Client: The target is rubredoxin, with this sequence: MPDLLSLPEAAAGESQQKQSGTNHGRYQCDICNYVYDPKVGDPDSGIAPGTPWEAVPDDWVCPVCGAGKAEFSPVT

The starting nanobody is: QVQLVESGGGLVQAGGSLRLSCAASRRNDYINNYAWFRQAPGKEREFVAKIEVLTGRTTYGDSVKGRFTISRDNAEYLVYLQMDSLKPEDTAVYYCAAFEQYYEYGEPRYKGYWGQGTQVTVSS

Co-folded model of the target and the binder:
Amino acid sequence: MPDLLSLPEAAAGESQQKQSGTNHGRYQCDICNYVYDPKVGDPDSGIAPGTPWEAVPDDWVCPVCGAGKAEFSPVT
Amino acid sequence: QVQLVESGGGLVQAGGSLRLSCAASRRNDYINNYAWFRQAPGKEREFVAKIEVLTGRTTYGDSVKGRFTISRDNAEYLVYLQMDSLKPEDTAVYYCAAFEQYYEYGEPRYKGYWGQGTQVTVSS
């Protein structure tokens, strides 16, 4: 039984103080309430489905109201 | 489709007041908030104020807090921006916006409607 010490707790050894995280990687515009969803992306602006928020270019703007990425908040 | 028409812009001296109006051309039950934006020459468009349709909650950009007030007539889809204590840096074209959200097949859809803008000029 050498696996007792390597139980899923070791796999869950990321019991790090994960302070905050973006749930499902979605971000909401604080102005117009548009939600950027990585599963959908923003193809009309060249952001393919599957693009995580961190990979969205810094010059991208909300397709509805034009707010920059700094005006978005993670959806929890 | 909704068309938005701004009115009430003009020339005013610093320290003065103006009230902008925005009329929606028709009812749209999926609009969840209205907003004012402004853009001065050579600058990026700036958020000014928004009002939530359902709750009446208001939010203001930092540069206008305490001087500007957004309100609406819920029966007529009229939105107002009362601008007091005006400064030369408030000179801009002011745009009314309406933001629509609804669901199709469980997926959210978003659309923004924008007016043509009305000029506000604040002289010293």
């Amino acid at each position: 039984m050498p696996d007792l010490l390597s139980l899923p707790e070791a796999a869950a050894g990321e019991s790090q103080q994960k302070q905050s995280g973006t749930n499902h990687g979605r971000y909401q515009c604080d102005i117009c309430n548009y939600v950027y969803d990585p599963k959908v992306g923003d193809p009309d602006s060249g952001i393919a489905p599957g693009t995580p928020w961190e990979a969205v270019p810094d010059d991208w703007v909300c397709p509805v109201c034009g707010a920059g990425k700094a005006e978005f908040s993670p959806v929890t | 489709q909704v068309q938005l028409v701004e009115s009430g812009g003009g020339l005013v001296q610093a320290g003065g007041s103006l009230r902008l109006s925005c009329a929606a051309s028709r009812r749209n039950d999926y609009i969840n908030n209205y907003a004012w934006f402004r853009q001065a020459p050579g600058k990026e468009r700036e958020f000014v104020a928004k009002i939530e349709v359902l709750t009446g909650r208001t939010t203001y950009g930092d540069s206008v807090k305490g001087r500007f007030t957004i309100s609406r007539d819920n029966a007529e889809y009229l939105v107002y921006l009362q601008m007091d204590s005006l400064k030369p840096e408030d000179t801009a074209v002011y745009y009314c916006a309406a933001f629509e959200q609804y669901y199709e097949y469980g997926e959210p859809r978003y659309k923004g409607y924008w007016g043509q803008g009305t000029q506000v000029t604040v002289s010293s």

Consultant: Every structure and binding effect discussed here is computed rather than measured.

Client: Numbering each chain sequentially, the first trial changes the binder with N32->D in CDR1 and G112->Y in CDR3. What happens?

Consultant: The variant is a far poorer predicted binder. Originally, binder N32 just grazes target N33, and G112 grazes target V64; afterwards, no reliable pose emerges. A large ring may not fit where glycine sits, though the new charge could also be responsible.

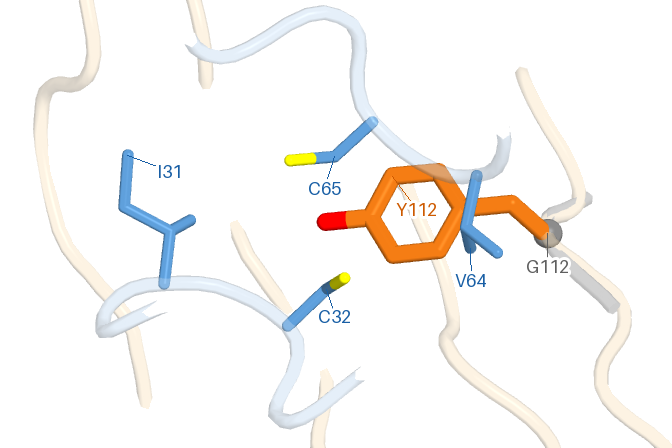
G112->Y on the earlier pose near target I31, C32, V64 and C65, with the old residue gray, the new one orange and target residues blue. Only one of the repeated predictions is pictured each time, with dashes for its possible hydrogen bonds; some don't hold up in repeat predictions, and the text doesn't count them.

Client: What about binder N33->I in CDR1 with Y110->R in CDR3?

Consultant: This is also a much poorer predicted binder than the start, which remains the incumbent. Binder N33 lightly brushes target I31, C32 and N33, while Y110 rests against Y34 on a target strand. The variant has no dependable placement. Charged arginine may be a poor neighbor for that aromatic ring, but its effect is not isolated.

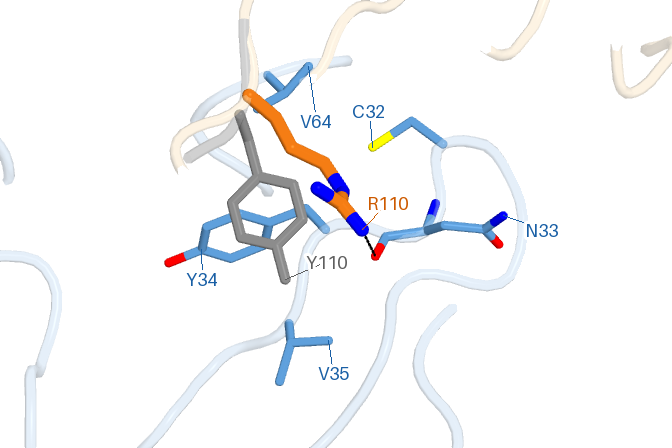
Y110->R beside target C32, N33, Y34, V35 and V64.

Client: Suppose Y110->R is paired with F99->D, also in CDR3.

Consultant: Again the result is a far poorer predicted binder. The incumbent's F99 lies against C32, V64 and C65 in the target's loops, and the variant cannot be placed with confidence. Burying aspartate there would probably cost it its surrounding water with little in return.

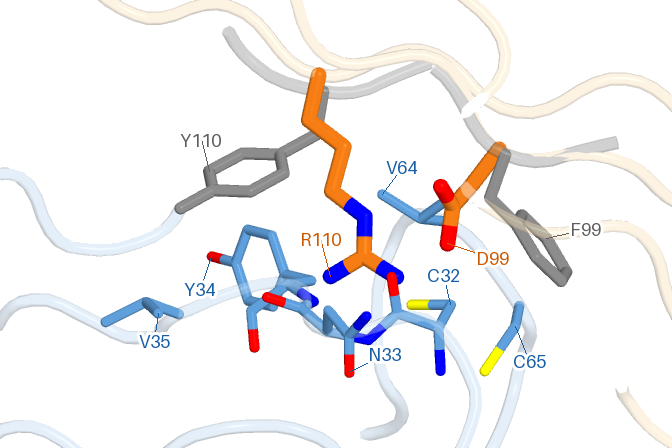
F99->D and Y110->R on the earlier pose, with target C32, N33, Y34, V35, V64 and C65.

Client: How does K50->I in CDR2 fare with Y110->I?

Consultant: They make a much poorer predicted binder. Binder K50 hydrogen-bonds to the backbone of target D30 and leans on target I31. Isoleucine's side chain cannot form that bond, which may explain the uncertain pose, although the ring that meets target Y34 is removed too.

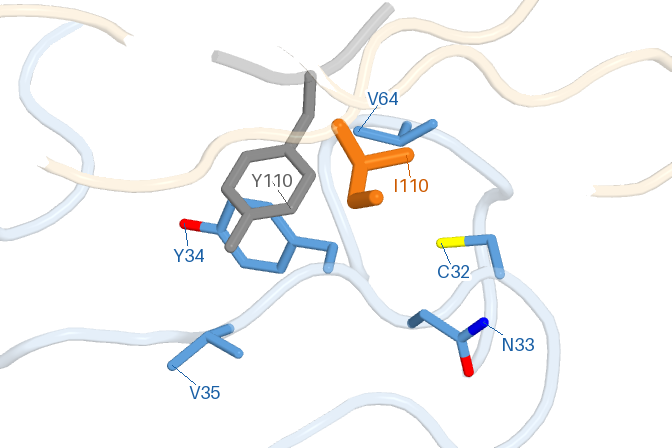
Y110->I on the earlier pose, near target C32, N33, Y34, V35 and V64.

Client: And E52->S in CDR2 with Y110->L?

Consultant: That variant is a far poorer predicted binder, with no trustworthy pose. Binder E52 has no consistent contact to lose, so suspicion falls on leucine taking tyrosine's place against target Y34. An indirect effect of the serine remains possible.

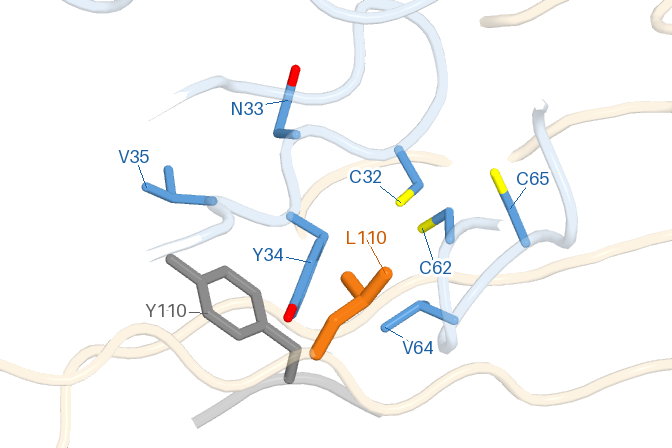
Y110->L on the earlier pose, among target C32, N33, Y34, V35, C62, V64 and C65.

Client: Next come binder N33->D and F99->L.

Consultant: A much poorer predicted binder results, and its position on the target is unresolved. Leucine keeps position 99 nonpolar but may not cover target C32, V64 and C65 as the flat ring does. Aspartate also brings a charge to a spot that skims target I31 and C32.

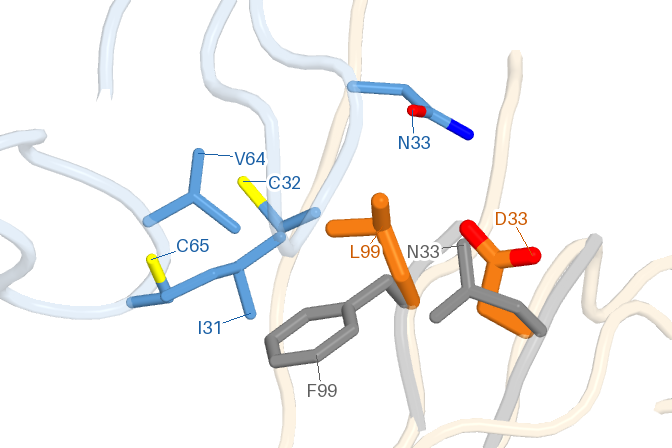
Binder N33->D and F99->L on the earlier pose, with target I31, C32, N33, V64 and C65.

Client: What do E107->Y and K111->E, both in CDR3, do?

Consultant: The variant is about as good a predicted binder as the incumbent, which stays. Neither glutamate nor tyrosine at binder position 107 makes a lasting contact, and position 111 only grazes target V64 with either charge. Both seem peripheral in this pose.

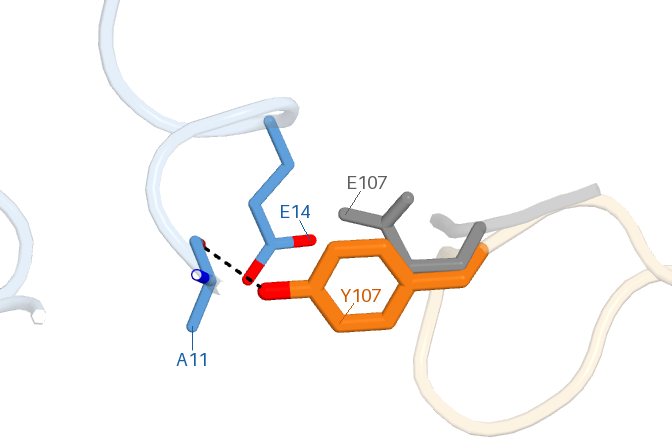
E107->Y with target A11 and E14, the old binder laid onto the new pose.

Client: And E107->Y with K111->S?

Consultant: It is an essentially unchanged predicted binder, so neither replacement is kept. Binder Y107 again finds no regular partner, and serine brushes target V64 as lysine does. Position 111 apparently tolerates positive, negative and small neutral side chains.

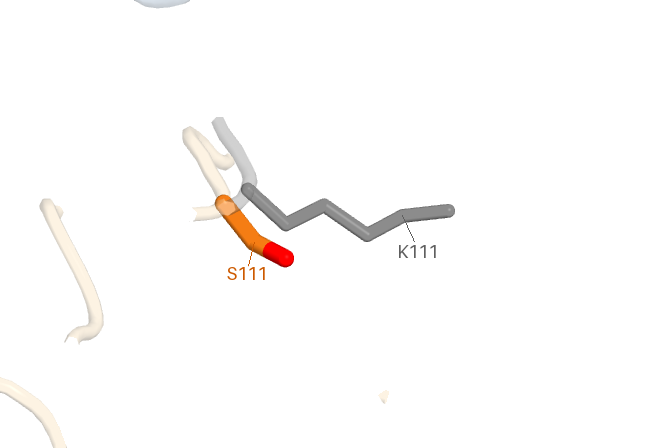
K111->S, with no target residue near enough to be drawn.

Client: The next trial combines Y110->F and G112->L.

Consultant: This gives a far poorer predicted binder, without a credible pose. Phenylalanine retains the ring that meets target Y34 and drops only the hydroxyl. Leucine adds considerable bulk near target V64, so crowding at binder position 112 is my guess, as with tyrosine there.

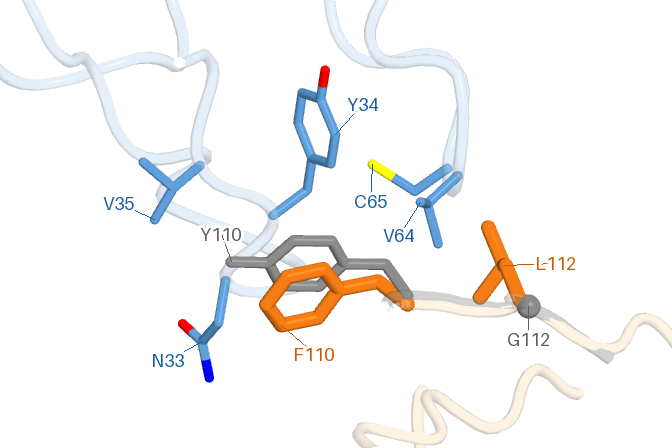
Y110->F and G112->L on the earlier pose, beside target N33, Y34, V35, V64 and C65.

Client: What comes of F99->R with K111->P?

Consultant: The pair yields a much poorer predicted binder that cannot be reliably positioned. Arginine brings charge to the nonpolar patch of target C32, V64 and C65. Binder K111 hardly touches the target, but proline restricts the backbone and could distort CDR3.

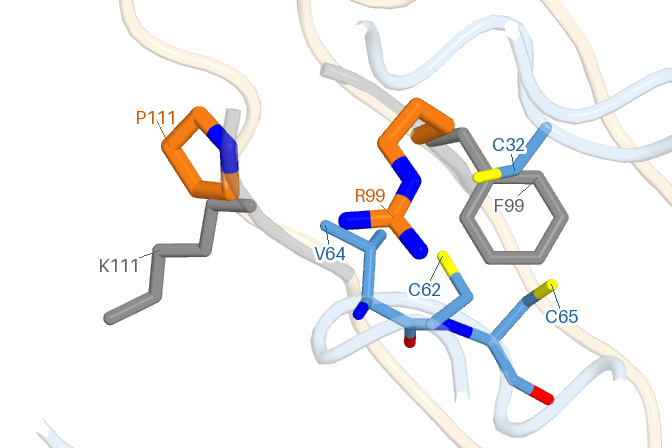
F99->R and K111->P on the earlier pose, near target C32, C62, V64 and C65.

Client: How about F99->M with G112->Y?

Consultant: Here too we get a far poorer predicted binder and no settled pose. Methionine is nonpolar but flexible, and may fit target C32, V64 and C65 less snugly than a rigid ring. The tyrosine could also crowd target V64, so the causes cannot be separated.

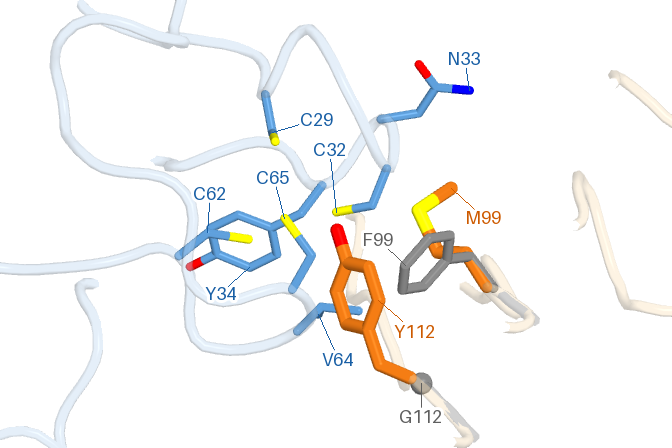
F99->M and G112->Y on the earlier pose, with target C29, C32, N33, Y34, C62, V64 and C65.

Client: And E52->H with F99->K?

Consultant: That is a much poorer predicted binder as well, and its placement is uncertain. Since binder E52 makes no steady contact, the likelier cause is trading the ring on the target's cysteines and V64 for a charged chain.

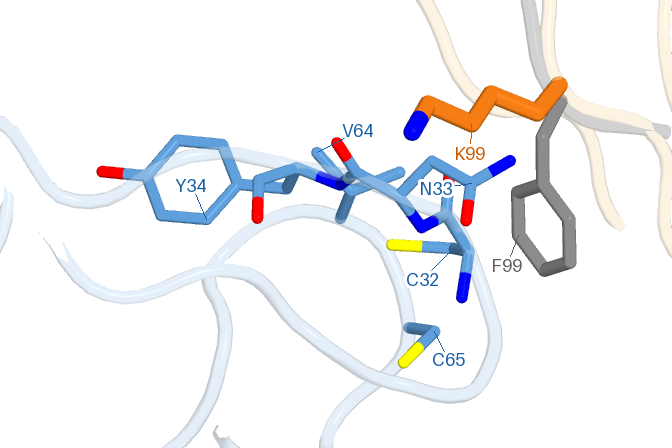
F99->K on the earlier pose, facing target C32, N33, Y34, V64 and C65.

Client: What happens with K50->S and Y110->W?

Consultant: It is a poorer predicted binder, though the drop is smaller. Serine is probably too short to reach the target's D30 backbone or cover I31 as lysine does. Tryptophan could still offer target Y34 an aromatic face, but no dependable pose shows whether it does.

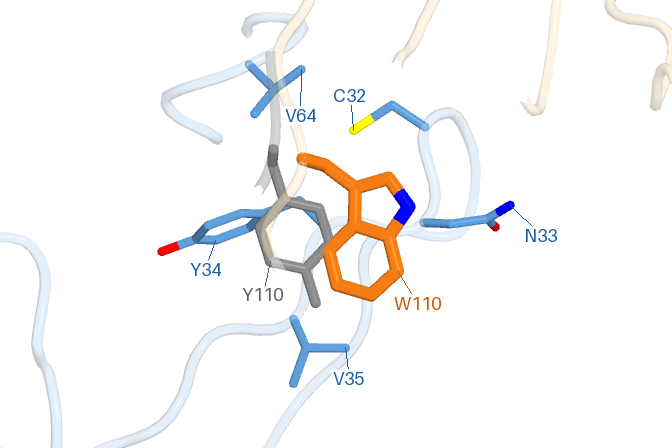
Y110->W on the earlier pose, by target C32, N33, Y34, V35 and V64.

Client: Now binder N33->P with Y110->I.

Consultant: This is a far better predicted binder, and it becomes the incumbent with both replacements. Where Y110 packs only against target Y34, isoleucine meets target N33, Y34 and V64. The binder's framework residue F37 also gains contact with target C65. Proline merely grazes target I31 and N33, so any benefit may come from stiffening CDR1.

The same Y110->I appears in a far poorer predicted binder alongside K50->I. Keeping the lysine, adding the proline, or both could account for the difference.

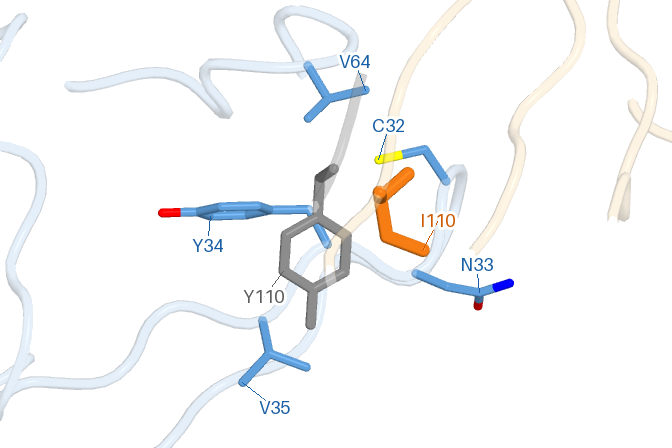
Y110->I alongside target C32, N33, Y34, V35 and V64.

Client: On that design, what do E107->V and I110->T do?

Consultant: They produce a better predicted binder, and both pass into the new incumbent. Binder V107 packs against target V40, a nonpolar match where glutamate has no steady contact. Threonine, branched like isoleucine but smaller and more polar, keeps target Y34 and V64 while letting go of target N33.

The pose also shifts. The backbone of binder N32 now hydrogen-bonds to target N33, binder P33 settles against target C32, and binder Q101 hydrogen-bonds to the backbone of that cysteine. Framework W114 loses its contact with target C65. The gain may owe something to this whole rearrangement, and neither replacement can take sole credit.

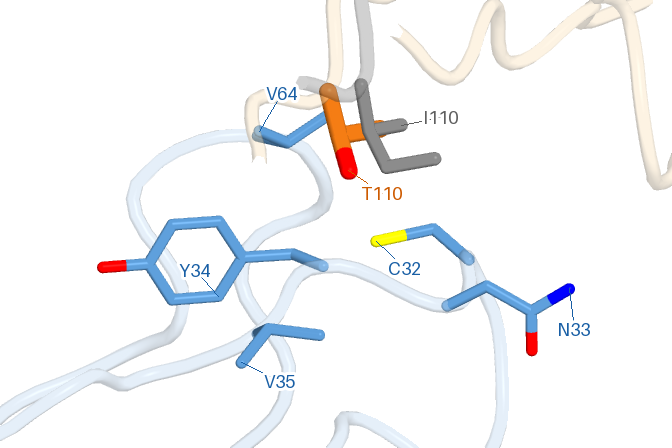
I110->T next to target C32, N33, Y34, V35 and V64.

Client: What about F99->T with Q101->N in CDR3?

Consultant: Against this incumbent, it is a much poorer predicted binder, lacking a reliable pose. Binder Q101 bonds to the target's C32 backbone and lies against target N33; asparagine, one carbon shorter, may not reach. Threonine likewise offers target C32, V64 and C65 much less surface than phenylalanine.

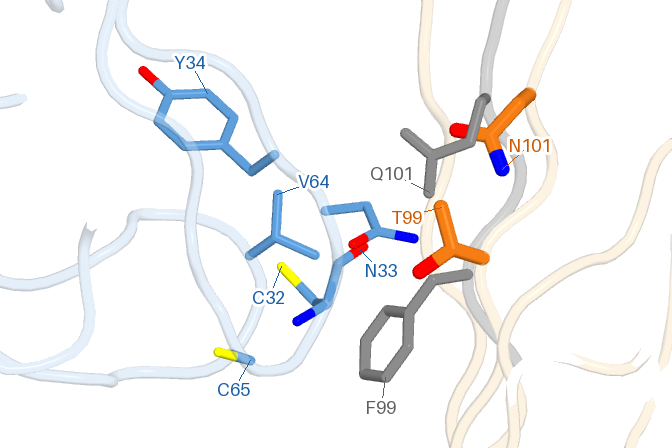
F99->T and Q101->N on the earlier pose, with target C32, N33, Y34, V64 and C65.

Client: And binder N32->Q with F99->M?

Consultant: The outcome is a far poorer predicted binder with no clear placement. Binder N32 bonds to target N33 through its backbone, which glutamine could in principle do too. That points toward the loss of the F99 ring, although a longer side chain might disturb CDR1.

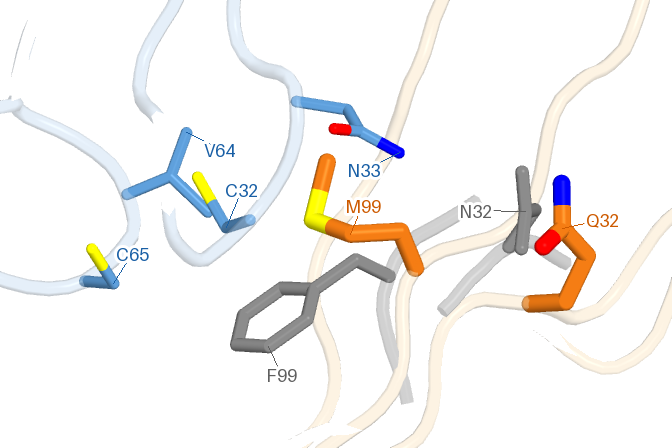
Binder N32->Q and F99->M on the earlier pose, near target C32, N33, V64 and C65.

Client: How does binder N32->V fare with P108->K in CDR3?

Consultant: It is a much poorer predicted binder. In the incumbent, P108 nestles against target R26 and V35, and N32 makes its backbone bond to target N33. The variant adopts a different pose in which neither new residue holds a contact. Lysine may loosen the loop and be repelled by target R26, while valine may alter the shape of CDR1.

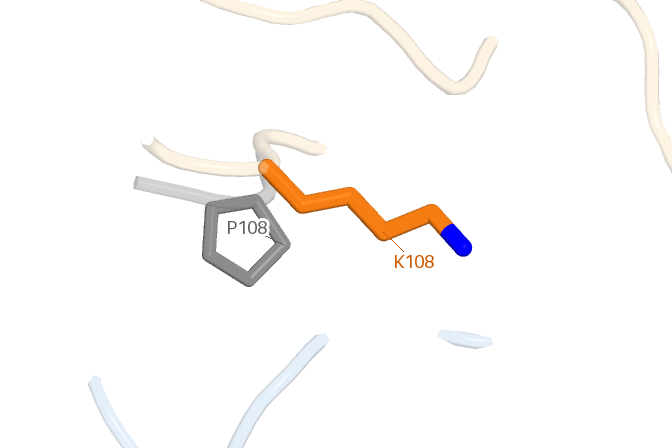
P108->K, with the old binder laid onto the new pose and no target residue close enough to draw.

Client: Which design is best overall?

Consultant: The one carrying N33->P, E107->V and Y110->T, the last reached by way of isoleucine. It is a far better predicted binder than the start, and its modelled interface is confident. Its sequence is: QVQLVESGGGLVQAGGSLRLSCAASRRNDYINPYAWFRQAPGKEREFVAKIEVLTGRTTYGDSVKGRFTISRDNAEYLVYLQMDSLKPEDTAVYYCAAFEQYYEYGVPRTKGYWGQGTQVTVSS

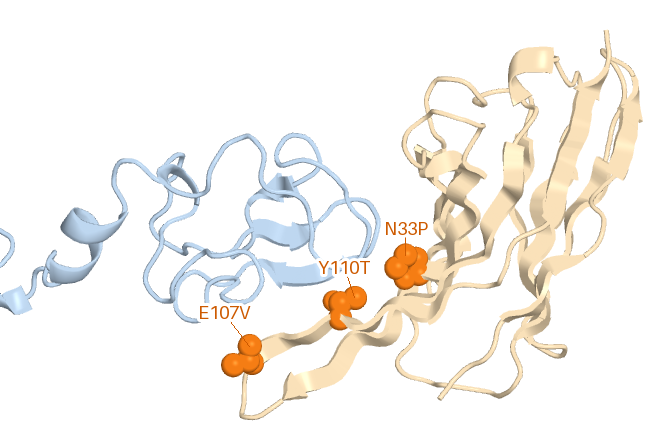
The final complex, with the target pale blue, the binder pale orange and side chains that differ from the start as orange spheres.

Client: So what does this target want from a binder?

Consultant: The predictions favor nonpolar cover over target I31, C32, V64 and C65. Binder F99 covers the last three, framework F37 and F47 meet I31, and F37 also reaches C65. Around that core, they favor long polar side chains that reach the target's backbone: K50 to D30 and Q101 to C32. In CDR1, binder P33 rests on target C32, and the backbone of binder N32 bonds to target N33.

Along CDR3, compact residues suit the modelled surface: V107 on target V40, P108 on target R26 and V35, and T110 on target Y34 and V64. Binder position 111 looks tolerant of glutamate or serine, at least in the starting design.

The predictions argue against replacing binder F99, even with leucine or methionine, and against removing K50, shortening Q101, adding bulk at G112 or putting a positive charge at 108 or 110. Since every trial pairs two replacements, these preferences are inferences about individual positions, best supported at F99.